User: The target is a FixH family protein from Poseidonibacter lekithochrous, with this sequence: MKILTNILLVSVLGLGFAQAKDKDYSASIEGEQALKVGVNQINVSIKSKTIPVYNADVKLKVFQENNKIMTYKTKKINKEGKYVFNVNLEQKGTYNYLLSYKRMGGVIHRVRGDWEVR

The starting binder is an antibody Fv: VH: EVQLVESGGGLVQPGGSLRLSCAASGFTFSSYSMSWVRQAPGKGLEWVSLIRLSGSSTYYADSVKGRFTISRDNSKNTLYLQMNSLRAEDTAVYYCARGTSSPFDNHFNVWGQGTLVTVSS VL: DIQMTQSPSSLSASVGDRVTITCQASQDIDYELNWYQQKPGKAPKLLIYDYERLATGVPSRFSGSGSGTDFTFTISSLQPEDIATYYCQQYDDFPLTFGQGTKVEIK

Computed backbone of the complex, before any changes:
Amino acid sequence: MKILTNILLVSVLGLGFAQAKDKDYSASIEGEQALKVGVNQINVSIKSKTIPVYNADVKLKVFQENNKIMTYKTKKINKEGKYVFNVNLEQKGTYNYLLSYKRMGGVIHRVRGDWEVR
Amino acid sequence: EVQLVESGGGLVQPGGSLRLSCAASGFTFSSYSMSWVRQAPGKGLEWVSLIRLSGSSTYYADSVKGRFTISRDNSKNTLYLQMNSLRAEDTAVYYCARGTSSPFDNHFNVWGQGTLVTVSS
Amino acid sequence: DIQMTQSPSSLSASVGDRVTITCQASQDIDYELNWYQQKPGKAPKLLIYDYERLATGVPSRFSGSGSGTDFTFTISSLQPEDIATYYCQQYDDFPLTFGQGTKVEIK
């Protein structure tokens, strides 16, 4: 069961060692719409052009003022083609995040954003 | 001209206290994280502490945690380091360094000339 | 804590030589590494941030590369004014940590 959702760009798999430019990679983040205090499931879908990226090292940093940076890592992808994080957001307010991902031997890609927890 | 000027260094006995100051000018002080970085005589650089833009978040090296307190006064464009329970191994030149506005990008592109702290019996 | 190990501890080279310094992190730090130059009696100076980006006003003979745990700093053609100690510094996680330094001298 393969799900190809939340992808703005479709990429073609190259020679296995080929470096893709940043515009050839895309990531979509799900679970941001209903963030709450406590544990939140954040799903990340990564593609190189048209091809889902299954063997990525994925790291998510989360920061809120007055708190230590939280770092989450995974190499595991679920049956829906998504990298899953269980992020513990202990307080309401604004969080900054940095999503980093790469294939082995590949170029790192970074996505930055903010979350509001009500 | 962007400038950082440290002061407050000197000779102090073990167990004593000192307060370092760093006067900032030429930039919007409240828009940058600030750090203290030290260098013992003949040794390498050691990061000591960082304070975020408003002063709400602070970070410390393990070697100084519980003894040193970083603070800032954005209305005076001044960074401080309160050093208590000083030890001989705290002897170093202490540099004030300007960071960035980002919590994830910590590089130091402006440095003061340093102030020497000597902890000796 | 993330430990940063530089190699070599010191080196001597002739003017015009290509100089290479390596920095190894004790864990994967992605690209989150800076390089500093410190001349004797002076404050450190940022040369490279975000592993490969030149700081403002830094000559193009300086470059950085690498990823993960292994990073390289290069001076493509050593100049007399490049005599200094060079430090890497990671910013992946607190506490921020520097390498032990590499002293570069002219033969």

What is the site like?

Advisor: It is mostly strand surface. Target F63, I69 and L98 offer a hydrophobic patch, accompanied by basic K59, K61, R110 and R112 and a loop carrying E65 and N66. Numbering is sequential along each chain, not by an antibody scheme. All structures and outcomes here are computed, and none has been measured.

User: What happens with heavy S to T at position 57 and light D to G at position 30?

Advisor: Predicted affinity increases, and this becomes the template, the best design so far, on which trials build. Heavy T57 keeps serine's hydrogen bonds to target E65 and the N66 backbone and adds packing against F63, plausibly through its extra methyl. Light G30 gives up a salt bridge to target K59 and contact with I108. Neither substitution can be credited alone.

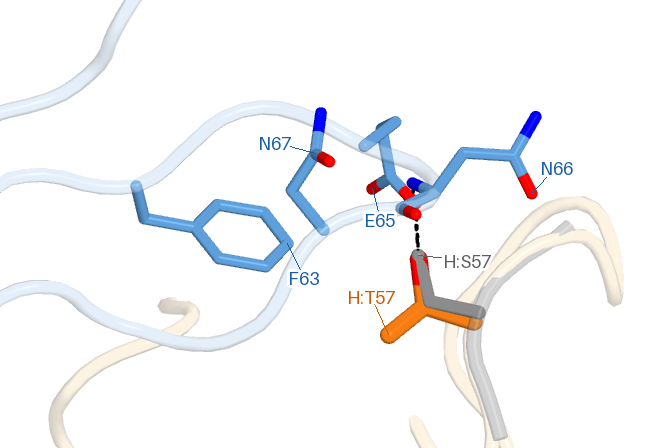
Heavy S to T at position 57 beside target F63, E65 and N66, with the old side chain gray, the new orange and target residues blue. Dashes in these pictures mark polar contacts in a single prediction; the description keeps to bonds found in a majority of the models.

User: And heavy S to F at position 56 with heavy F to M at position 104?

Advisor: That is a large predicted loss. Heavy F56 trades a hydrogen bond to target E65 for packing against N66, and heavy T57 loses its E65 bond too. Heavy M104 reaches much the same patch as phenylalanine, but a flexible chain may fill it less well than a ring.

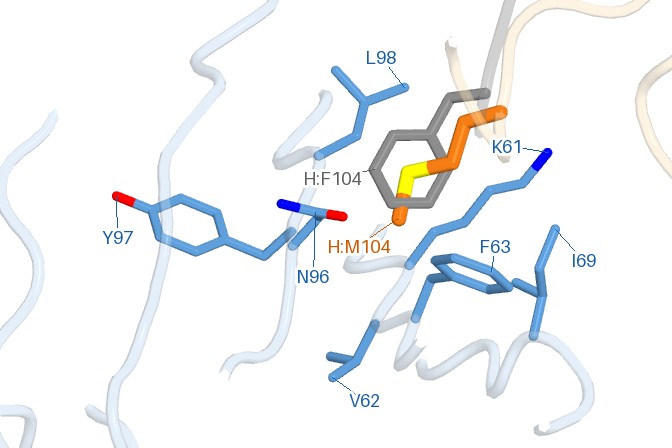
Heavy F to M at position 104 among target K61, F63, N96 and L98.

User: What about heavy R to W at position 52 and light D to G at position 50?

Advisor: Predicted binding is reduced. Heavy W52 still lies against target F63 and E65 but cannot form arginine's salt bridge to E65, while light G50 loses the bridge to target R110. Either missing charge pair could account for the decline.

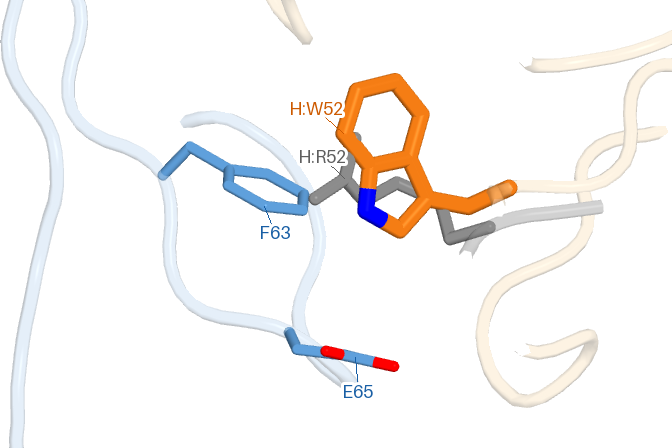
Heavy R to W at position 52 with target F63 and E65.

User: Light E to T at position 32, plus light F to Q at position 94?

Advisor: Predicted affinity decreases sharply. Light T32, short and neutral, loses the salt bridge to target K61, and light Q94 loses a faint contact with I69. The binder also shifts, drawing heavy R52 and T57 off target F63, so the cost may extend beyond the substituted positions.

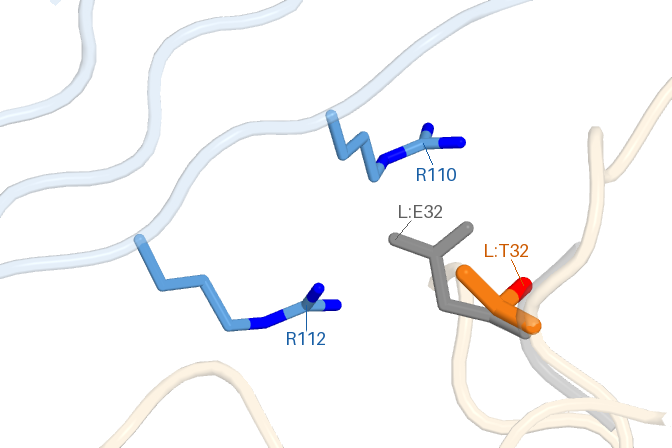
Light E to T at position 32 near target R110 and R112, with the old binder overlaid on the new pose.

User: How do heavy R to K at position 52 and Y to M at position 59 fare?

Advisor: The pair is computed to be strongly unfavorable. Heavy K52 retains contact with target F63 but not the E65 salt bridge, suggesting that arginine's reach and shape matter beyond its charge. Heavy M59 loses tyrosine's glancing contacts with target F63, N67, K68 and I69, which may also contribute.

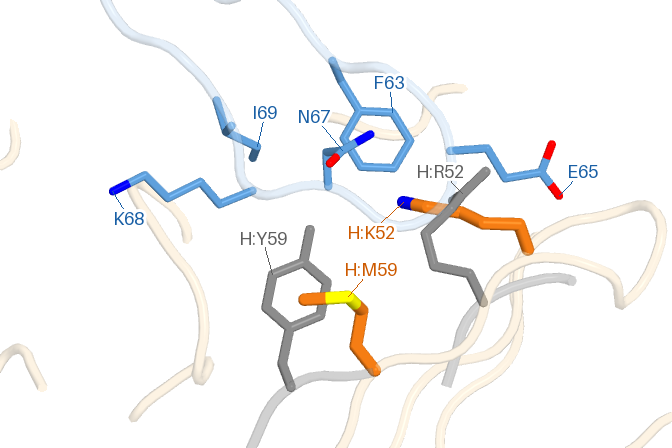
Heavy Y to M at position 59 and R to K at position 52 near target F63, E65 and K68.

User: Consider heavy R to N at position 52 and Y to V at position 59, with light Y to E at position 31 and Y to W at position 91.

Advisor: Predicted binding is greatly reduced. Heavy N52 lets go of target F63 and E65, heavy V59 only grazes F63, and light E31 loses the hydrogen bond to the I108 backbone. The pose moves, and new packing of light W91 against target L98 and R110 apparently cannot compensate.

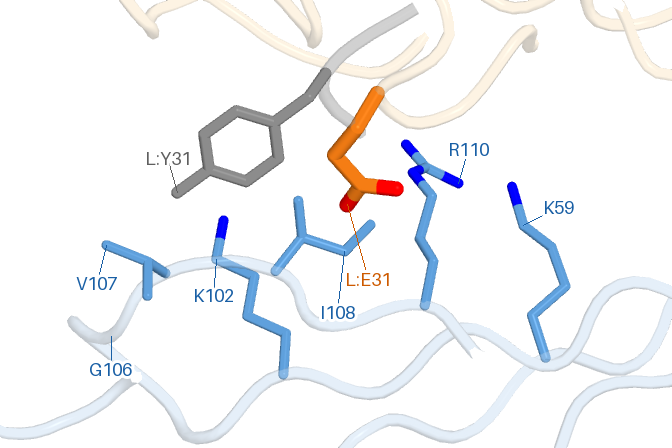
Light Y to E at position 31 near target K59, K102, I108 and R110.

User: What does light D to S at position 92 do alone?

Advisor: It causes a large predicted loss. Light S92 keeps the backbone hydrogen bond to target K61, but a hydrogen bond to K59 replaces salt bridges to both lysines. Some heavy chain contacts with target F63 and E65 also disappear. This isolated substitution argues for a negative charge beside those lysines.

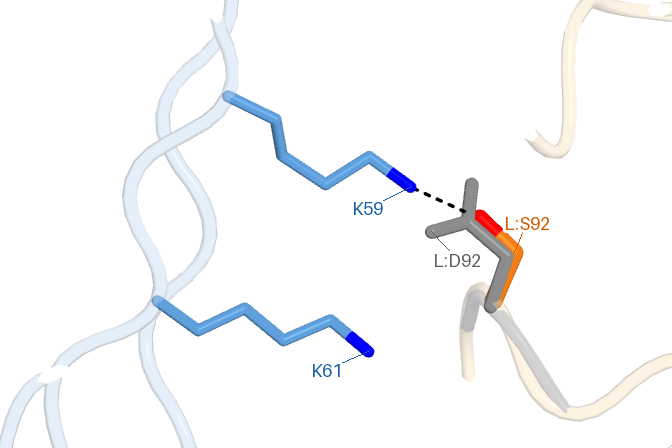
Light D to S at position 92 with target K59 and K61, the old binder overlaid on the new pose.

User: And light Y to G at position 31?

Advisor: Predicted binding is improved, so glycine enters the template. Tyrosine's packing and hydrogen bond with target I108 are lost, while heavy F104 gains contact with target V62 and light F94 with I69. Removing the bulky ring may let the binder settle better onto the hydrophobic patch.

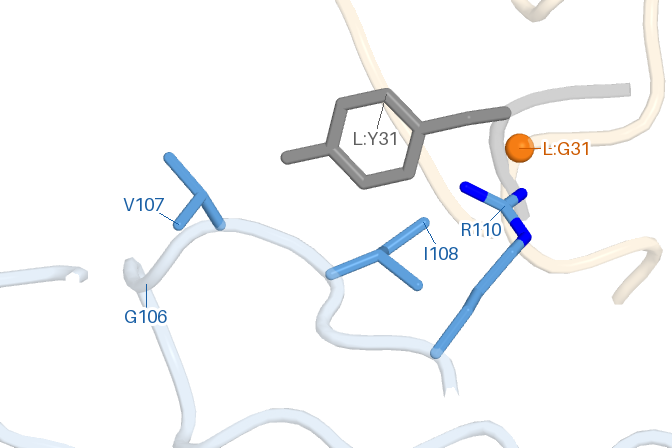
Light Y to G at position 31 near target I108 and R110.

User: What of heavy S to G at position 56 with light R to N at position 53?

Advisor: Predicted binding is essentially unchanged, and the template stays. Heavy G56 gives up the hydrogen bond to target E65, and light position 53 has no stable contact with either side chain.

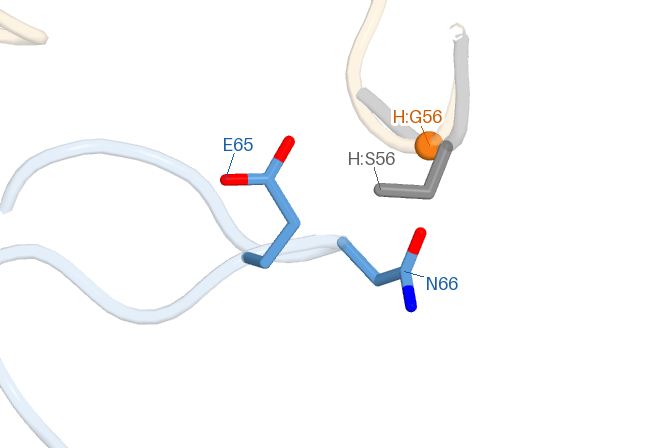
Heavy S to G at position 56 beside target E65 and N66.

User: Heavy N to S at position 109?

Advisor: It is computed to be neutral and is not kept. Neither residue engages the target steadily, and light F94 leaves target I69 without evident cost.

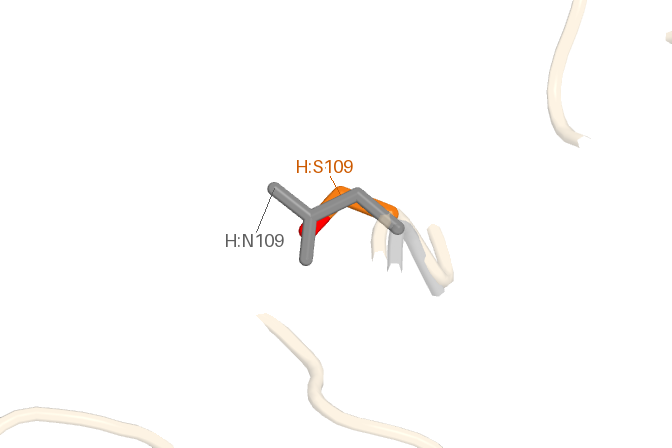
Heavy N to S at position 109, with no target residue near enough to draw.

User: How about heavy S to G at position 56 by itself?

Advisor: Predicted affinity stays about level, and the template keeps serine. Its hydrogen bond to target E65 seems dispensable, perhaps because heavy R52 and T57 already hold that glutamate.

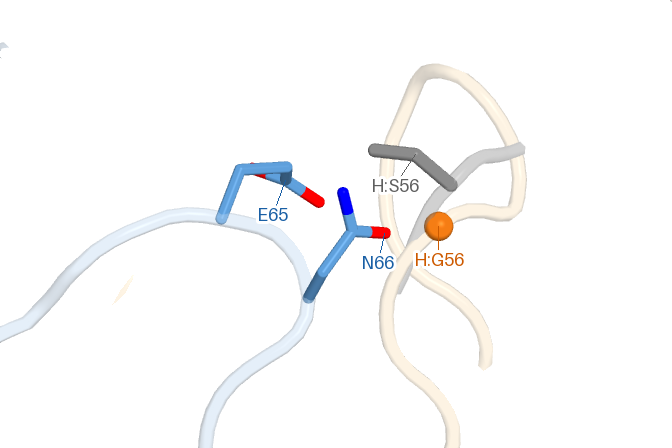
Heavy S to G at position 56 with target E65 and N66.

User: And light E to K at position 52?

Advisor: There is no clear predicted gain or loss, so it is not carried forward. The glutamate has no steady partner and the lysine merely brushes target V107, which may be why reversing the charge matters little.

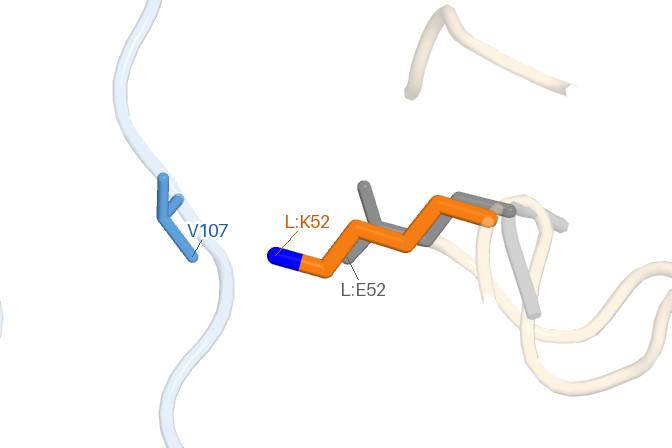
Light E to K at position 52 near target V107.

User: Take heavy P to M at position 103 and F to I at position 104, with light G to Y at position 31 and F to M at position 94.

Advisor: Predicted affinity decreases greatly. The binder cannot be placed reliably, so its new contacts are unknown. In the template, heavy P103 and F104 cover target F63 and N96, and light F94 meets I69. Disturbing that packing while restoring the less favorable light Y31 is a plausible cause.

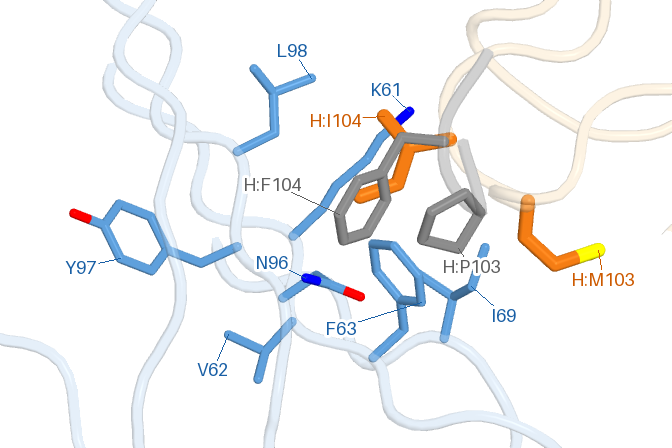
Heavy F to I at position 104 and P to M at position 103 with target F63, N96 and L98.

User: What about heavy F to H at position 104, with light D to G at position 50, Y to N at position 91 and D to N at position 92?

Advisor: The set is computed to be highly unfavorable, again without a trustworthy pose. It makes the ring on the hydrophobic patch more polar, removes the acids that pair with target R110, K59 and K61, and replaces a tyrosine skimming K61. Their separate effects cannot be distinguished.

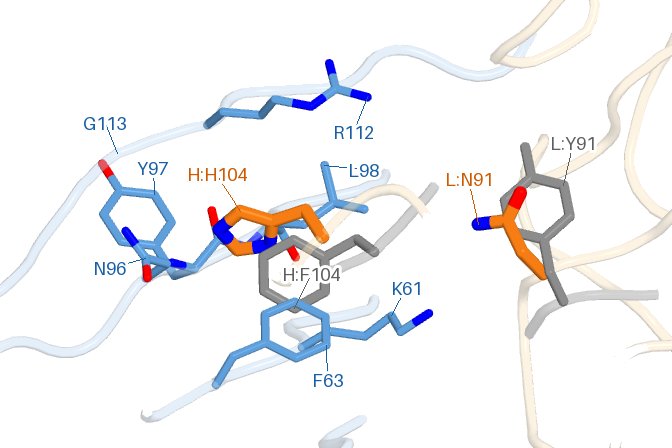
Heavy F to H at position 104 and light Y to N at position 91 near target K61, F63, L98 and R112.

User: And heavy S to G at position 56, N to Q at position 106 and H to Y at position 107, with light E to K at position 52?

Advisor: This brings a predicted gain, and all four join the template. Their own contacts do not explain it: heavy positions 106 and 107 have no steady ones before or after, and heavy G56 and light K52, each neutral alone, only graze the target. The effect may be indirect. Heavy T58 gains a backbone hydrogen bond to target K68, heavy Y59 rests against that lysine, and light D28 pairs with target K102. Meanwhile light F94 leaves target I69, and light E32 loses its bridges to K59 and K61, its partner now being R110.

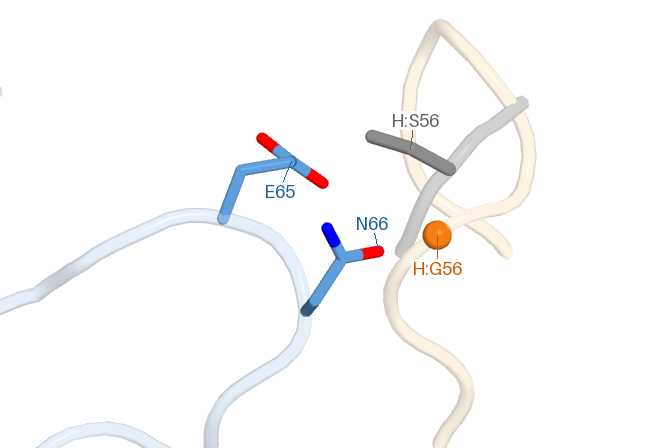
Heavy S to G at position 56 next to target E65 and N66.

User: What follows from light G to T at position 31 and E to W at position 32?

Advisor: Predicted binding is reduced. Light T31 contacts target I108 and hydrogen bonds to R110, while light W32 lies against L98 and R110 in place of glutamate's salt bridge. Heavy F104 loses target V62 and light Y51 loses I108. Lost charge or added bulk may outweigh the new contacts.

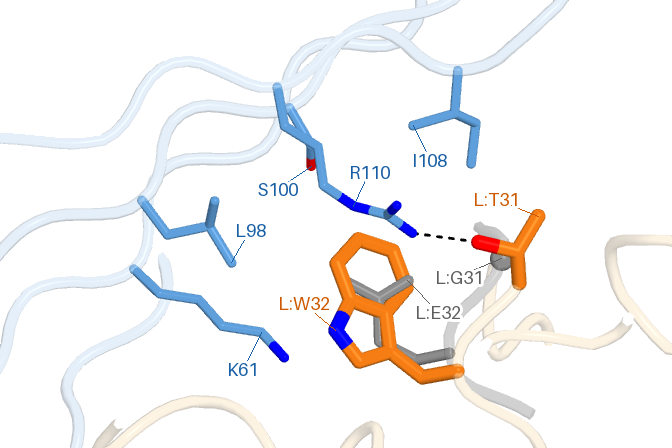
Light E to W at position 32 and G to T at position 31 near target L98, I108 and R110.

User: Which design is best overall?

Advisor: The current template, with a confidently modelled interface and a large predicted gain over the start: VH: EVQLVESGGGLVQPGGSLRLSCAASGFTFSSYSMSWVRQAPGKGLEWVSLIRLSGGTTYYADSVKGRFTISRDNSKNTLYLQMNSLRAEDTAVYYCARGTSSPFDQYFNVWGQGTLVTVSS VL: DIQMTQSPSSLSASVGDRVTITCQASQDIGGELNWYQQKPGKAPKLLIYDYKRLATGVPSRFSGSGSGTDFTFTISSLQPEDIATYYCQQYDDFPLTFGQGTKVEIK

It carries heavy G56, T57, Q106 and Y107, and light G30, G31 and K52.

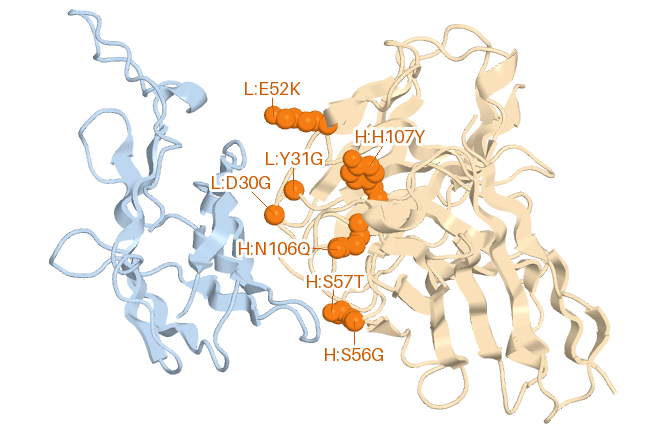
The whole final complex, with the target pale blue, the binder pale orange and side chains differing from the start as orange spheres.

User: What does this target want from a binder?

Advisor: The predictions favor a hydrophobic center, with heavy P103 and aromatic F104 on the patch around target F63, flanked by matched charges. Heavy R52 and the hydroxyl of T57 hold target E65. Acids meet the basic residues: light D92 at target K59 and K61, light E32 and D50 at R110, and heavy D105, never varied, at R112. Glycine is favored at light position 31, while heavy position 56 accepts serine or glycine.

The predictions argue most directly against removing the charge of light D92. Combined substitutions also caution against replacing heavy R52 or F104, neutralizing light E32 or D50, or crowding light positions 31 and 32, even when the added bulk makes new contacts.